A tryptophan surrounded by leucines, valines and a phenylalanine marks the site on this target, a bacterial aspartyl/asparaginyl beta-hydroxylase domain-containing protein. The binder is a 93-residue minibinder. Every structure and every effect on binding described here is computed, not measured.

Target: IRDNAPNLMFSRLRPQTHIPPHHGMTNTRLVVHLPLIVPEGCWFRVGNDTRPWIEGQAWVFDDSILHEAMNPTAQDRVILMWDVWNP

Starting binder: RRRRRRAFYMILKLRLRKGEDGKLKITKLTVEFEDEDGGRIVPDADVSIDVEELIRFPVFADAIKAAAKAGETLDEGKEVTVAIKFDSVEVIR

Modelled complex:
Amino acid sequence: IRDNAPNLMFSRLRPQTHIPPHHGMTNTRLVVHLPLIVPEGCWFRVGNDTRPWIEGQAWVFDDSILHEAMNPTAQDRVILMWDVWNP
Amino acid sequence: RRRRRRAFYMILKLRLRKGEDGKLKITKLTVEFEDEDGGRIVPDADVSIDVEELIRFPVFADAIKAAAKAGETLDEGKEVTVAIKFDSVEVIR
């Protein structure tokens, strides 16, 4: 298997891991998160909007907006993640 | 940005192809969704993913199992496509 296509990847966030606020370099890409395994307590922030991932419930955000992720739990958080072009 | 867009739905399509070993392999992912402006964004990706890698996740399991049942009678090289619909997908811009 090719684990990561150019615009598709599984994203594993290990236990007790914080991804600090950051943003992508371009403002023309949307990122899709499709949560696969989400222990209760994980959250994602985009701009001023903080939310948990809900398994099976996809959402899309602009990668150029400041975003942040947290897994405070004892289990891995896993999502399927890919880019979508927005002209 | 001056406003946030919200997609009304997203459809994830998986194309599965029957290989020489009789197993189904996912060969293409296609995403369709409609945003508030009525636009349609249709990314796709050529992939090579064994079905067993995805069937373990609940969001894929039922659709892939249905495709696998349909695939039991497919000849080598033939394809089946399954779709998973996600209602009320939020788009934050």

That tryptophan is target W82, and binder V31 rests against it. From the binder's strands, M10 meets target V32, L29 meets target L8, and I41 meets target V84. Binder L54, F57, V59 and F60, in and between two helices, cover target F10, L34, L36, I37 and G56. The binder's C-terminal loop runs along the target strand from W59 to D62, making backbone hydrogen bonds with it. This design is the current lead, and each mutant is built on whichever design holds that place.

The first mutant, R93->T, is predicted to leave the stability of the complex about the same. The binder's terminal arginine only grazes target L30, D62, I65 and N86, and threonine brushes the same group except N86. Binder R5 gains a salt bridge to target D49 but also approaches the positive target R51, so those effects may cancel. The swap is not kept.

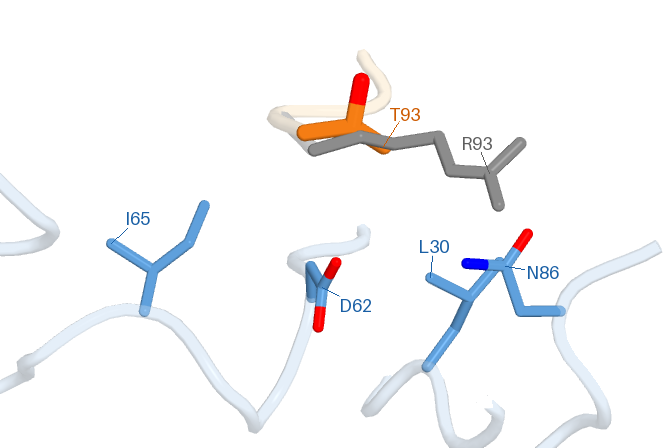
R93->T beside target L30, D62, I65 and N86, with the old side chain gray, the new one orange and the target residues blue. These views use one predicted model apiece and draw its polar contacts as dashes; a bond that most other predictions lack is treated as absent in the text.

V59->A, in the binder's second helix, is predicted to destabilize the complex. Valine lies against target G56, where the lack of a side chain lets a branched group come close to the backbone. Alanine may be too short to do that, but this mutant cannot be placed reliably on the target, so the explanation is tentative. Valine stays.

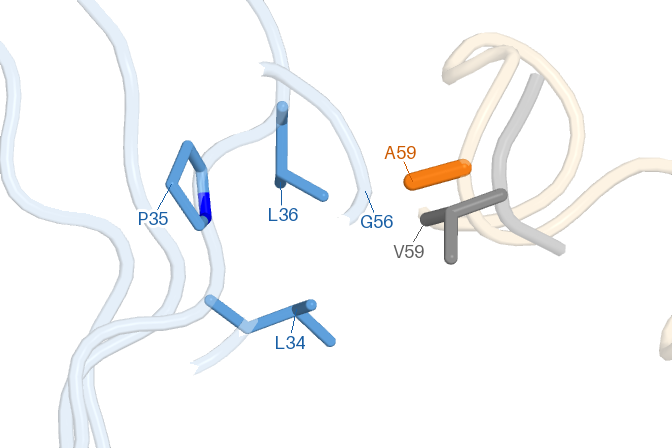
V59->A with target L34, P35, L36 and G56.

With R93->K, predicted stability hardly moves. Lysine keeps the positive charge and only skims target V46 and I65. The binder settles differently, bringing its I49 onto target F10 and its I92 onto target D49. In exchange, binder F60 leaves target L34, and I92 loses target F61 and its backbone hydrogen bond to target D62. The current lead stands.

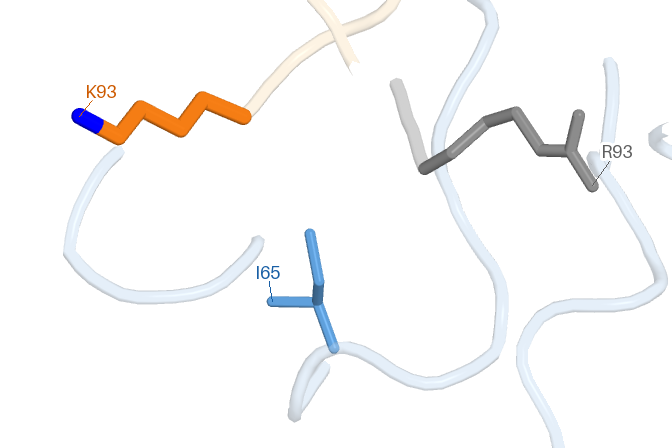
R93->K near target I65, with the old binder superimposed on the new pose.

The double mutant D46->W/V91->Y is also predicted to be neutral. Binder D46 scarcely reaches target A5, whereas the tryptophan forms a backbone hydrogen bond with it and leans on target D3. Binder residue 91 trades target V60 for L30. Elsewhere the binder gains hydrophobic contacts with target V32, L36 and V78, but its L29 leaves target L8 and its I92 lets go of target F61 and D62. Gains and losses may offset each other, and neither swap is carried forward.

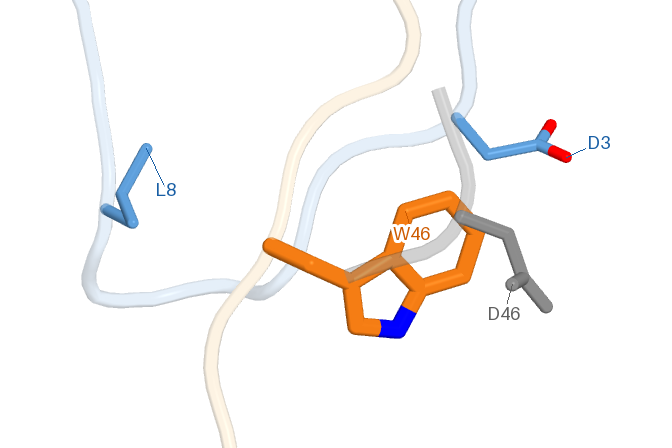
D46->W with target D3 and L8, the old binder overlaid on the new pose.

R93->Q makes no appreciable difference to the modelled stability. Glutamine retains only a glancing contact with target I65, and binder F60 slips off target L34. Charged and neutral side chains have now fared alike here, which suggests that the terminal residue contributes little. The starting design remains the current lead.

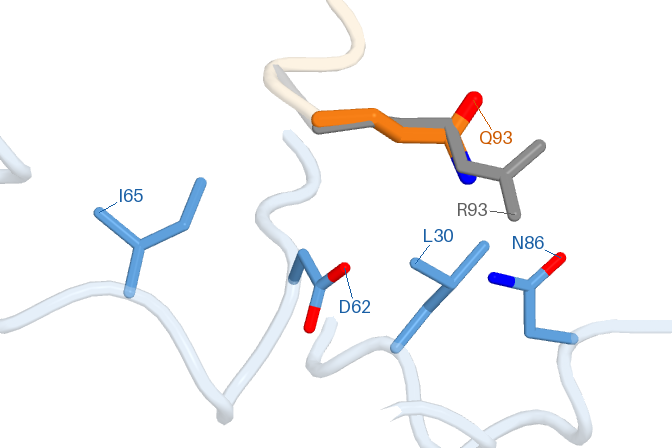
R93->Q alongside target L30, D62, I65 and N86.

E90->P, in the same binder loop, is predicted to stabilize the complex. Glutamate forms a salt bridge with target R51 but sits close to the negative target D49. Proline gives up both interactions, lies against target W59 and preserves the backbone hydrogen bond to target V60. Binder F33, V89 and I92 pick up target V32, A58 and F44 respectively, although I92 loses its hydrogen bond to target D62. Relief of repulsion, ring-to-ring packing and a stiffer loop could all contribute. This mutant becomes the current lead.

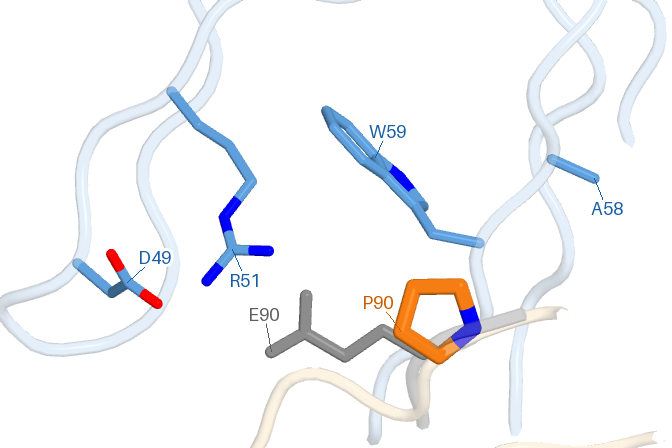
E90->P with target D49, R51, A58 and W59.

On that background, I41->Q/R93->N is predicted to stabilize the complex further. Glutamine keeps the isoleucine's contact with target V84, extends to target W85 and hydrogen-bonds to its backbone, which a hydrocarbon side chain cannot do. The asparagine lightly touches target V46, as the arginine did, and also target D49. Binder A45 gains target L8. The contacts make glutamine the likelier contributor, but no mutant isolates it. Both swaps enter the current lead.

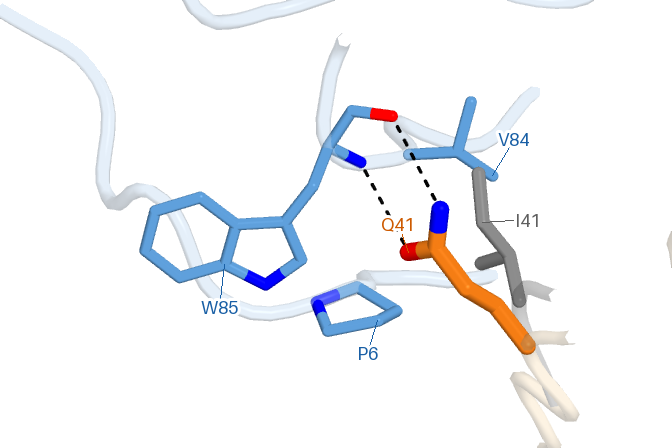
I41->Q near target P6, V84 and W85, with the old binder aligned to the new pose.

Next comes F8->L in the binder's first strand, and the prediction is a less stable complex. In the current lead, the phenylalanine spans target L30 and V60. Leucine finds no lasting partner, and binder F33 also loses target W82. Leucine is hydrophobic too, so what is missing is probably the reach and flat face of the ring. The swap is dropped.

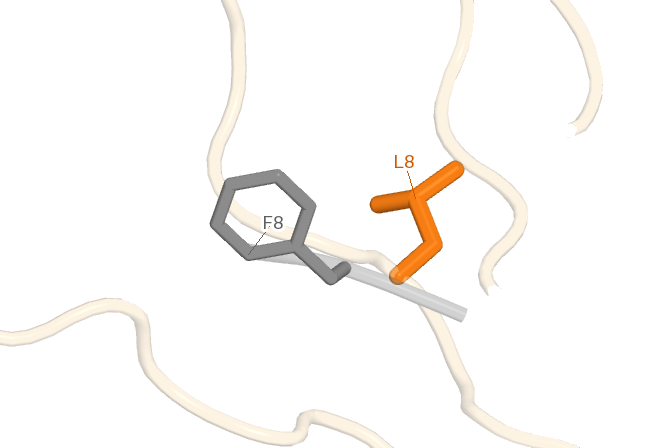
F8->L with the old binder overlaid on the new pose and no target residue near enough to draw.

V91->T is predicted to destabilize the complex severely. The binder's valine sits snugly against target V60, while threonine hardly engages it. The two side chains have nearly the same shape, with a hydroxyl replacing a methyl. The likely cost is therefore a polar group facing a greasy surface that cannot replace its hydrogen bonds to water. The current lead is unchanged.

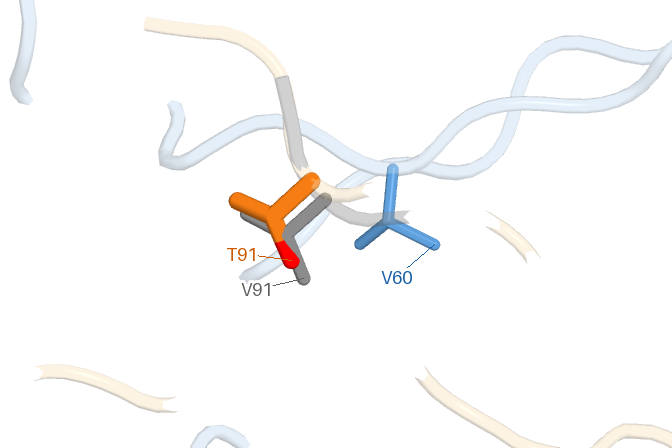
V91->T next to target V60.

At the same position, V91->L is predicted to stabilize the complex. Leucine holds on to target V60 and reaches target F61 as well. Binder M10 picks up target V32 and binder F57 picks up target V78, while binder F33 loses target W82. The position seems to suit an aliphatic side chain a little longer than valine; the bulkier tyrosine, tried only alongside another swap, went to target L30 instead. Leucine joins the current lead.

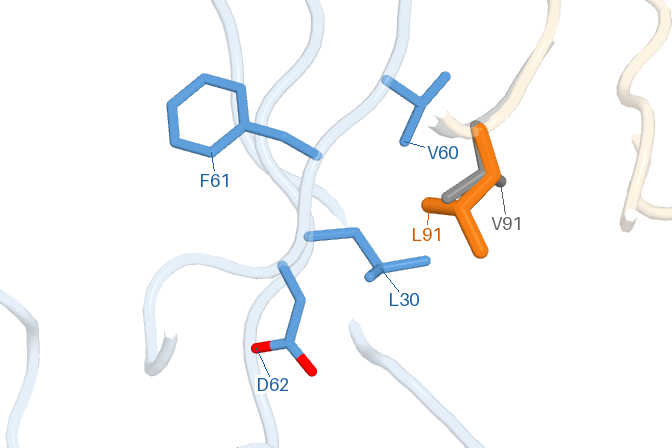
V91->L among target L30, V60, F61 and D62.

P43->T leaves the predicted stability essentially where it was. This binder loop proline only brushes target W82 and V84, and threonine makes similarly faint contacts with target P6, N7, L8 and D83. Binder F57 loses target V78 without evident cost. Neither side chain appears to grip the target, and proline is retained.

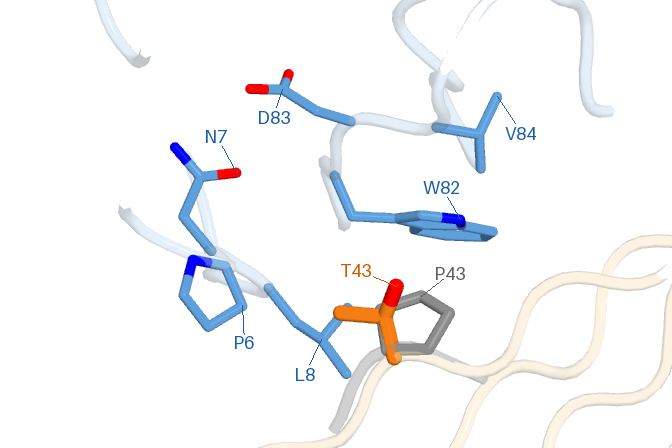
P43->T with target P6, N7, L8, W82, D83 and V84.

For M10->Q/I49->F, a large destabilization is predicted. Binder M10 fits against target V32 and W82, whereas glutamine only skirts them and target V60. Phenylalanine at binder position 49 meets target F10, as isoleucine did. Binder F86 and D87 make new contacts, but binder F33 loses target V60 and binder V89 loses target A58 and W59. An amide on this hydrophobic patch is a plausible cause, though the larger ring could share the blame. Both swaps are discarded.

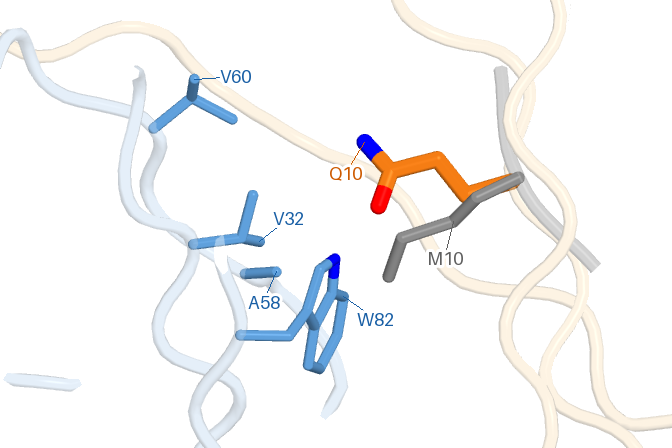
M10->Q facing target V32, A58, V60 and W82.

F8->Y is predicted neither to stabilize nor to destabilize the complex appreciably. Tyrosine covers target L30 and V60 just as phenylalanine does, although binder M10 loses target V32. Set beside the leucine result, this suggests that the aromatic ring matters and the added hydroxyl is merely tolerated. The current lead keeps its phenylalanine.

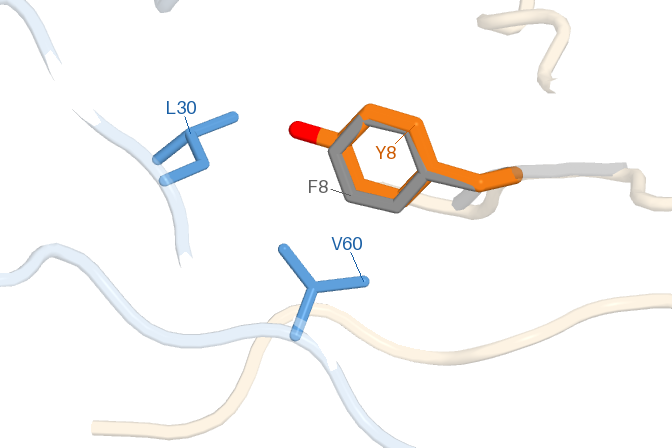
F8->Y beside target L30 and V60.

Together, V31->A/V47->F are predicted to destabilize the complex strongly. Binder V31 bridges target L8 and W82, and alanine retains only W82. The new phenylalanine takes up target L8 from a loop position that had no consistent contact. Binder L12 moves from target L80 to W82 and binder R40 hydrogen-bonds to target N86, while binder M10 and L29 lose target V32 and F10 respectively. The packing of the binder's strands seems disturbed, but the swaps cannot be judged separately, and neither is kept.

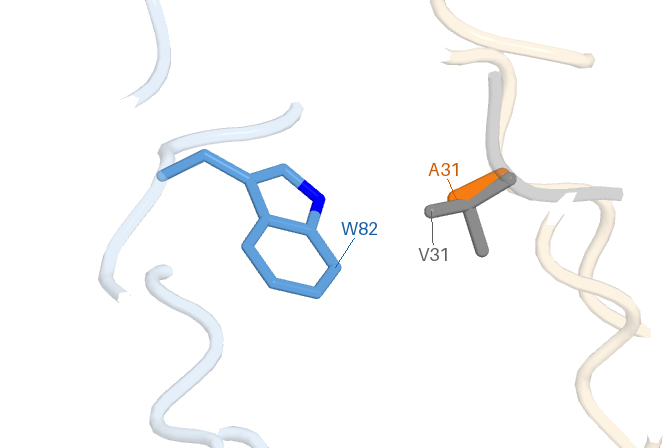
V31->A against target W82, with the old binder superimposed on the new pose.

M10->L gives a complex that is predicted to be much less stable. Leucine still meets target W82 but misses target V32, and binder I92 comes away from target F61. Hydrophobicity alone is apparently insufficient here. Methionine is both unbranched and nonpolar, which may let it thread between its partners, while leucine and glutamine each offer only one of those properties. Methionine stays.

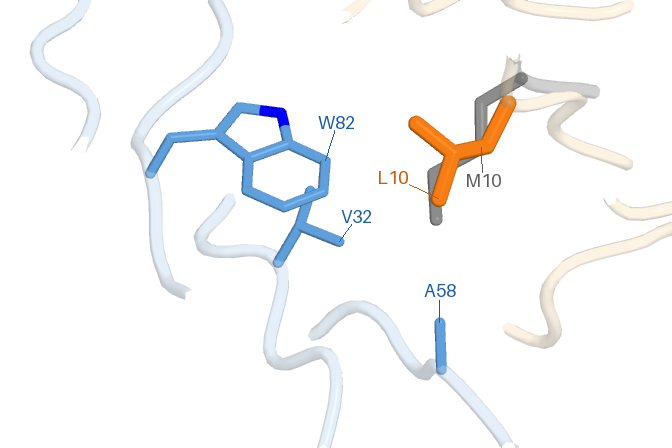
M10->L with target V32, A58 and W82.

L29->A, in the binder's second strand, is predicted to destabilize the complex greatly. Leucine rests on target F10, whereas alanine contacts target L8 as the binder repositions. Binder F60 gains target L34 and L80, but binder L12 loses L80, and binder Q41 loses both target V84 and its hydrogen bond to target W85. The leucine's bulk probably helps set how the whole binder sits, and the swap is rejected.

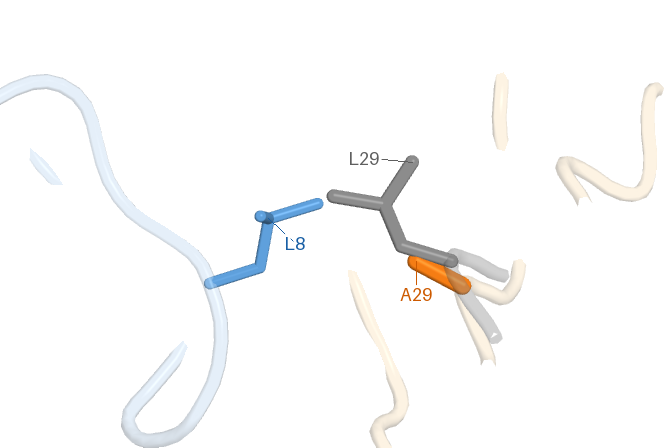
L29->A near target L8, with the old binder aligned to the new pose.

The best design overall carries I41->Q/E90->P/V91->L/R93->N. It is predicted to form a far more stable complex than the starting binder, and its interface is modelled with confidence.

Final binder: RRRRRRAFYMILKLRLRKGEDGKLKITKLTVEFEDEDGGRQVPDADVSIDVEELIRFPVFADAIKAAAKAGETLDEGKEVTVAIKFDSVPLIN

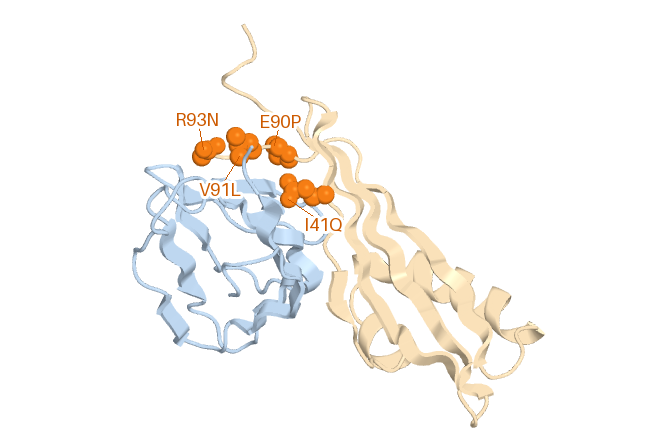
The whole final complex, with the target pale blue, the binder pale orange and the side chains that differ from the start as orange spheres.

The predictions favor a binder that covers this target's hydrophobic strands with closely fitted side chains. On the binder's strands, that means an aromatic ring at position 8 for target L30 and V60, methionine at 10 for target V32 and W82, and leucine at 29 for target F10. Valine at 31, over target L8 and W82, and glutamine at 41, reaching the backbone of target W85, also look useful, though the evidence for each comes from paired swaps. In the binder's second helix, valine at 59 is preferred to alanine against target L36 and G56.

In the binder's C-terminal loop, the predictions favor proline at 90 against target W59 and leucine at 91 against target V60 and F61. Binder I92, never varied, nestles among target F44, V46, R51, W59 and F61, and joins P90 in backbone hydrogen bonding to target V60. Binder positions 43 and 93 tolerate the swaps tried. The changes to avoid are shortening the hydrophobic side chains that carry the interface, putting polar groups on its greasy center, and assuming that one nonpolar shape can stand in for another.